The target, a GNAT family protein from Actinomycetes: MRREDDQVVGSLWTRRTDWGARLTEISYAMAASARGFGFAAEAVDAVAIALILEHGFQRVELRVAPGNLASRRVAEKAGFSYEGLLRNAGFVSGGRVDLELWSFVAADLR

The starting design, an 84-residue minibinder: HNLVGVEVASSDELKVFAYEYEISDGSLLVFYMVLFPDGRPVVFLYHPPDGRRLTREELAEVARRKLEAIIRAARRFHDYLRRQ

Structure prediction before any mutation:
Amino acid sequence: MRREDDQVVGSLWTRRTDWGARLTEISYAMAASARGFGFAAEAVDAVAIALILEHGFQRVELRVAPGNLASRRVAEKAGFSYEGLLRNAGFVSGGRVDLELWSFVAADLR
Amino acid sequence: HNLVGVEVASSDELKVFAYEYEISDGSLLVFYMVLFPDGRPVVFLYHPPDGRRLTREELAEVARRKLEAIIRAARRFHDYLRRQ
Repeated sequence: MRREDDQVVGSLWTRRTDWGARLTEISYAMAASARGFGFAAEAVDAVAIALILEHGFQRVELRVAPGNLASRRVAEKAGFSYEGLLRNAGFVSGGRVDLELWSFVAADLR
Repeated sequence: HNLVGVEVASSDELKVFAYEYEISDGSLLVFYMVLFPDGRPVVFLYHPPDGRRLTREELAEVARRKLEAIIRAARRFHDYLRRQ
């Protein structure tokens, strides 16, 4: 009865952290059973807030590959701000790509 | 926003915090943040059944039951990320 209800429905992790700048870039993945429920955006928002308020970070970043509309919408709904396109910043199976930079900063909690 | 973490495990290699977050539809999202010495967090998300709030005792019980598996998974993932 409770196995599906108790399952971990997703994870988030840092891709890089700069302790001097109190900055971290995160990525995330949702279990298939949890997709379409809005959990990703709620989770990304909550985790960014916790990193800032309780763990001393000042800036949390997301990088979104072009064409990944789902990830872009998560960034938007989680309250991240688009800062621009990082030219030639990523690599996918087809070669190098640009990445969209999105951020959530301490001032956004106001 | 009253997002407050509870430390549920600590060692010289890592700390684990549990967070309870009410999402926009009124239901509850719980996440476990595993912090490694290099400052890299790994987070696992738990959605309670039927959107019911967990009591503090229930939250601690979930953490206790799943903690070993969460830490093991987080360590493997952290090791993978360090090699990238």

The site combined an exposed target strand, V9 to R15, with a helix running through F39, A46, A50 and H55. The binder's fourth strand paired with that strand through backbone hydrogen bonds, while its other strands covered the helix. Every structure and binding outcome here was computed, and none was checked by experiment.

The first mutant combined F17→T and Y46→Q, and modeling suggested that binding was unchanged. In the binder's second strand, the smaller threonine all but lost contact with target H55. In the fourth, glutamine traded packing on target Q7 for a hydrogen bond to the target backbone at D5. The start remained the working design.

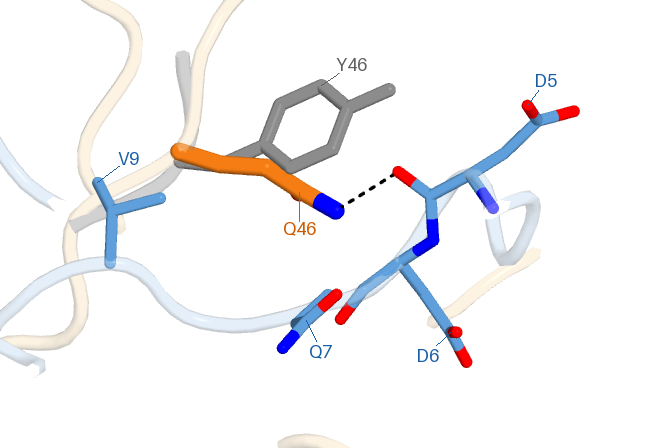
Y46→Q near target D5, D6, Q7 and V9, with the old side chain in gray, the new one in orange and target residues in blue. Dashes in these pictures mark polar contacts in a single prediction; the description keeps to bonds found in a majority of the models.

The mutant with Y21→F and I23→L, both in the second strand, was predicted to perform better than the working design. Losing the hydroxyl at 21 removed a hydrogen bond to target D45, but the ring now lay against target E42 and A43 as well as A46. Leucine kept isoleucine's contacts with target F39 and E42. A nonpolar ring may suit this alanine-rich surface, though neither edit was tested alone. Both were carried forward.

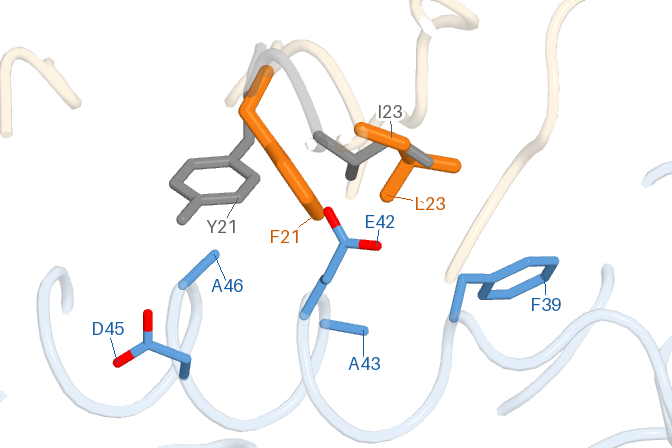
Y21→F and I23→L beside target F39, E42, A43, D45 and A46.

Y19→M made predicted binding much weaker, leaving no reliable model of the complex. This second-strand tyrosine had rested on target A50 and E54 and hydrogen-bonded to target H55. Methionine offers neither a flat ring nor a hydroxyl, so the loss of either could have mattered. Tyrosine stayed.

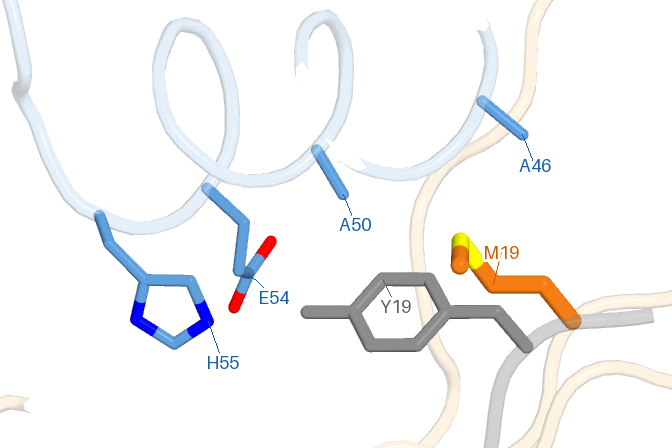
Y19→M with target A46, A50, E54 and H55.

With F31→Y and V42→L, the next mutant was expected to bind far less strongly, and its placement on the target was uncertain. Binder F31, in the third strand, had covered target A46, V47 and A50, while V42, in the fourth, only grazed target L12. Burying a hydroxyl against that nonpolar patch is a plausible cost, but the leucine could also have contributed. Both were dropped.

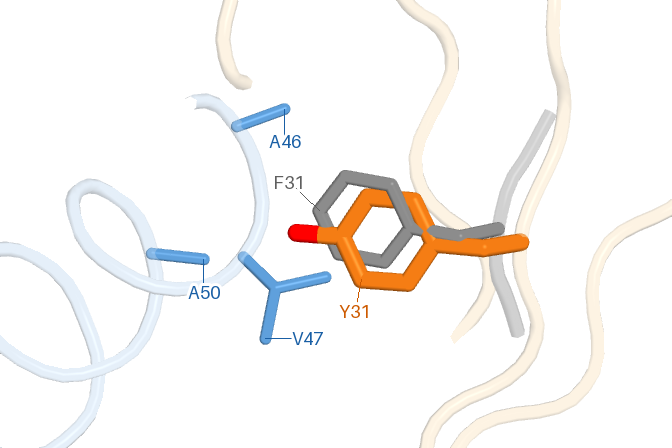
F31→Y facing target A46, V47 and A50.

The computed verdict on V30→R was greatly improved binding. Neither valine nor arginine at this third-strand position touched the target consistently, so direct contacts did not explain the gain. Elsewhere, binder G39 gained a backbone hydrogen bond to target T17 and binder R40 settled against target T14, while a few helix contacts disappeared. Added positive charge may have suited the target's acidic N-terminal stretch, but that is conjecture. R30 joined the working design.

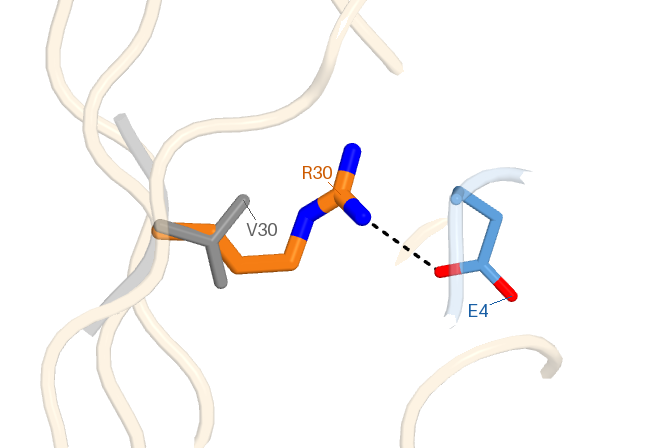
V30→R shown with target E4.

P41→Y pushed predicted binding upward. Proline, in the fourth strand, had paired with the target backbone at T14 and touched target T14 and L51. Tyrosine kept all this, reached target W19, H55 and F57, and hydrogen-bonded to H55. Its backbone also made a further hydrogen bond to T14, plausibly because it has the amide hydrogen that proline lacks. That and the filling of an aromatic corner likely explained the gain, and the edit was kept.

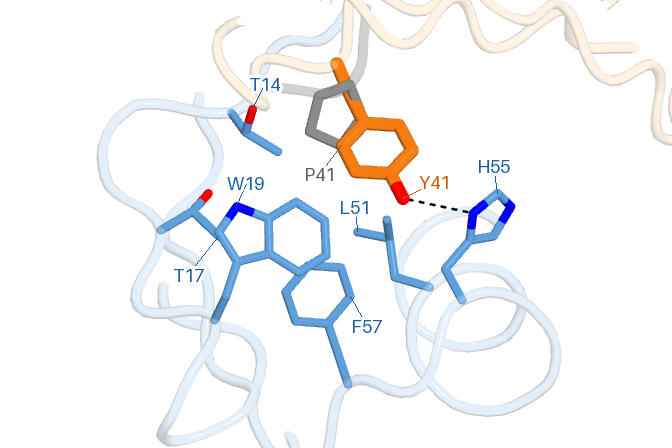
P41→Y among target T14, T17, W19, L51, H55 and F57.

The modeled complex suggested that F44→G left binding about where it was. The fourth-strand ring had lain on target V8 and S11, whereas glycine just brushed target G10. Meanwhile, binder R30 formed a salt bridge with target D6, and binder H47 paired with the target backbone at Q7, perhaps offsetting the loss. The working design kept F44.

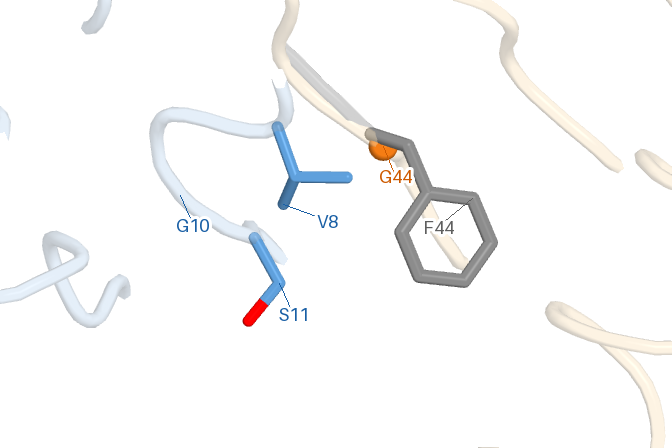
F44→G beside target V8, G10 and S11.

The L45→M mutant performed on par with the working design in the predictions. Methionine preserved the fourth strand's backbone bonds to target V9 and G10 and its packing on G10 and M30, exchanging target A43 for S11. One flexible nonpolar side chain apparently served as well as another, and leucine stayed.

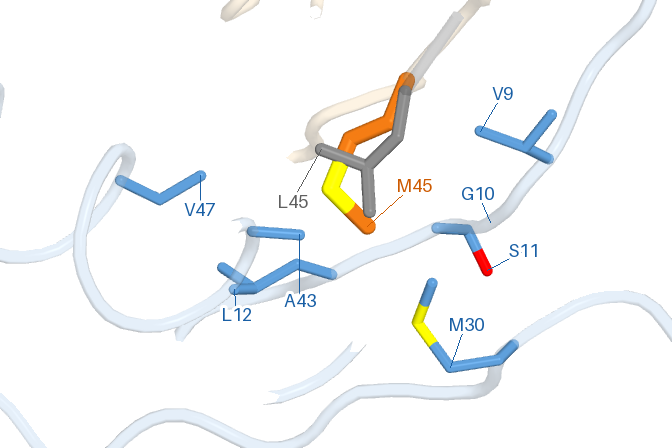
L45→M near target V9 to L12, M30, A43 and V47.

V42→Y made no real difference to computed binding. Where valine had hardly reached target L12, tyrosine leaned on target W13, but neighboring binder residues R40 and F44 lost contacts. The edit was not kept, though it showed that this position could accept bulk.

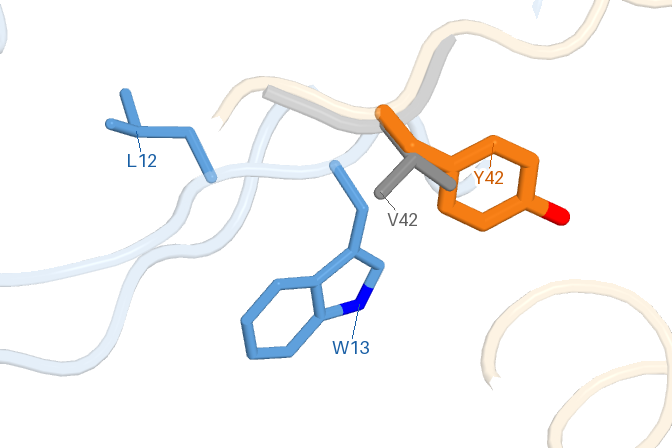
V42→Y next to target L12 and W13.

The mutant pairing R40→N with L45→F was predicted to bind as strongly as the working design. Arginine had hydrogen-bonded to the target backbone at T14, while asparagine bonded to target T14 and T17. At the other end of the fourth strand, phenylalanine kept leucine's contacts and added target S11, L12 and V47. The broader interface brought no evident advantage, and neither edit was adopted.

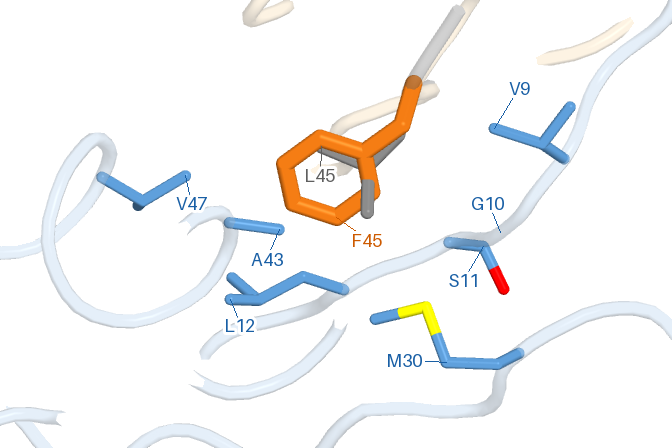
L45→F among target V9 to L12, M30, A43 and V47.

For V43→I, the bottom line was that modeled binding was unaffected. Both residues paired with the target backbone at L12 and nestled against target L12 and V47. Both are also beta-branched and favor strands, which probably made them interchangeable. Valine remained.

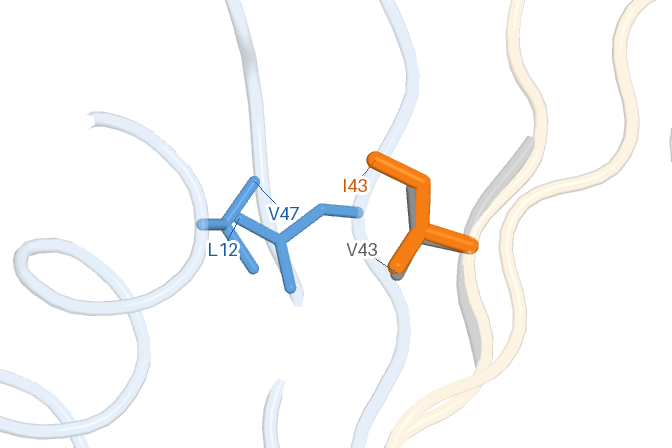
V43→I against target L12 and V47.

F77→L moved predicted binding neither up nor down. From the binder's helix, phenylalanine had pressed on target W13, whereas leucine only skimmed W13 and S11. That ring contact seemed dispensable, but the working design was left as it was.

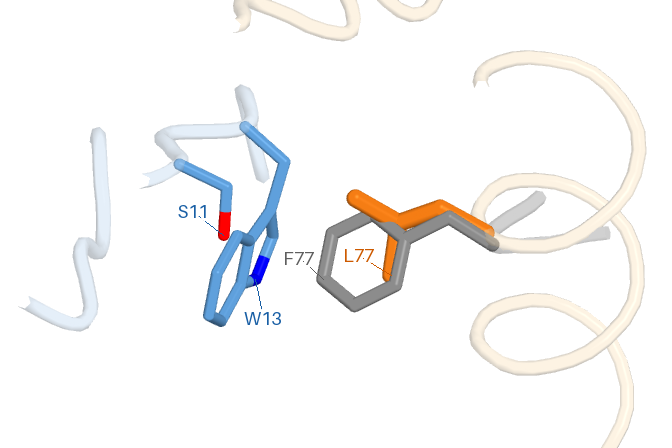
F77→L near target S11 and W13.

Modeling indicated that Y41→F did not change binding. Phenylalanine gave up the hydrogen bond to target H55 and the contact with target F57, yet retained the backbone bonds to target T14 and the packing on T14, W19, L51 and H55. This suggested that tyrosine's earlier benefit came from its ring and backbone rather than its hydroxyl. Y41 stayed.

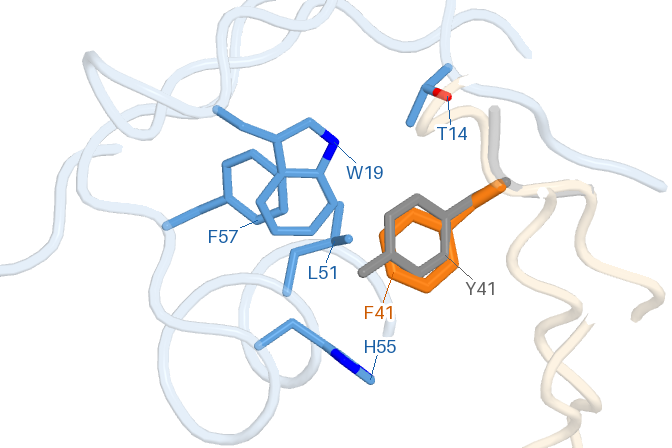
Y41→F with target T14, W19, L51, H55 and F57.

The mutant carrying F31→L and L45→Y was computed to perform worse than the working design. Leucine at 31 still met target A46 and V47 but no longer A50, which binder L3 also lost. Tyrosine at 45 kept the old contacts, added target S11 and hydrogen-bonded to the target backbone at A29. Since a ring at 45 had been tolerated earlier, thinner coverage of the helix was a reasonable suspect, although the new hydroxyl could not be excluded. Both edits were discarded.

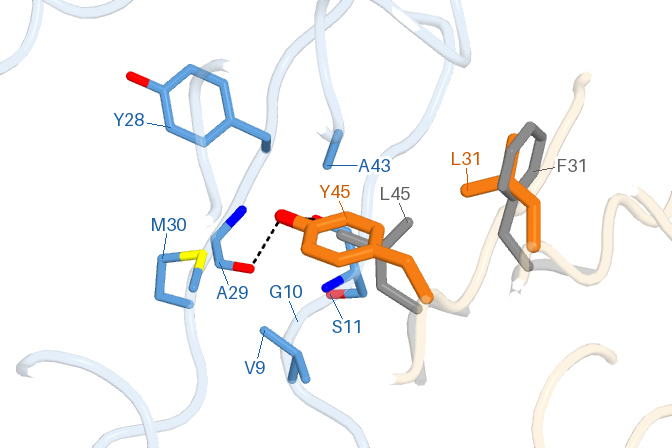
F31→L and L45→Y with target V9, G10, S11, Y28, A29, M30 and A43.

H47→M left expected binding no different. In the loop after the fourth strand, methionine sat against target V9 and F39 just as histidine had, suggesting that this spot did not depend on a polar ring. Histidine was retained.

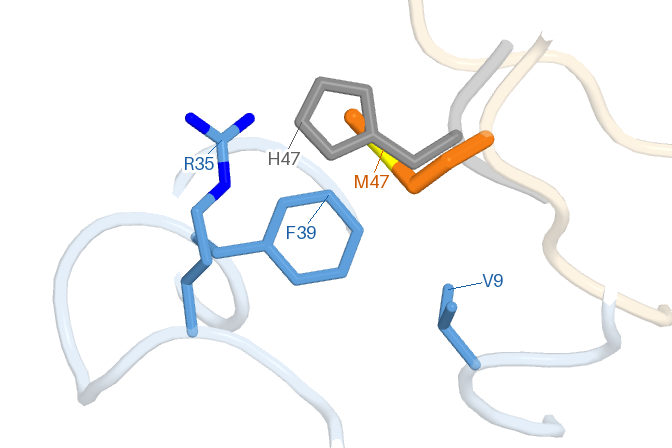
H47→M beside target V9, R35 and F39.

With H1→Q and F21→L, the mutant was modeled as binding about as strongly as the working design. At the binder's N-terminus, histidine had touched target L53, while glutamine made only glancing contact with target I49. Leucine at 21 held on to target A46 but lost I49, and binder Y19 gained a hydrogen bond to target E54. Neither edit was carried forward.

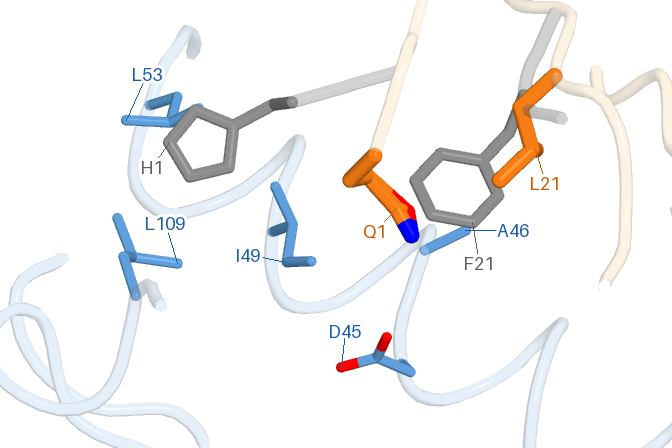
H1→Q and F21→L near target D45, A46, I49, L53 and L109.

The best design overall carried Y21→F, I23→L, V30→R and P41→Y. It was predicted to bind far better than the start, with a confidently modeled interface.

Its sequence: HNLVGVEVASSDELKVFAYEFELSDGSLLRFYMVLFPDGRYVVFLYHPPDGRRLTREELAEVARRKLEAIIRAARRFHDYLRRQ

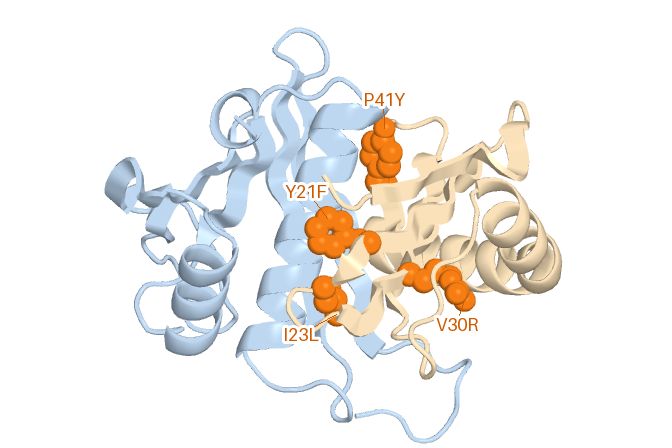
The final complex, with the target in pale blue, the binder in pale orange and the side chains that differ from the start as orange spheres.

Against this target, the predictions favor a binder that pairs with the exposed strand through positions 41, 43 and 45 and covers the adjoining helix with largely nonpolar side chains. They favor an aromatic ring at 41, valine or isoleucine at 43, and leucine, methionine or possibly phenylalanine at 45. Over the helix, they support tyrosine at 19, phenylalanine at 31 and nonpolar residues at 21 and 23. Arginine at 30 is strongly preferred to valine, for reasons that remain unclear.

The predictions argue against methionine at 19 and proline at 41. They also warn against shrinking F31 or giving it a hydroxyl, although both changes came with a second edit. Binder positions 44, 47 and 77 appear forgiving, and simply adding contacts along the strand did not reliably improve predicted binding.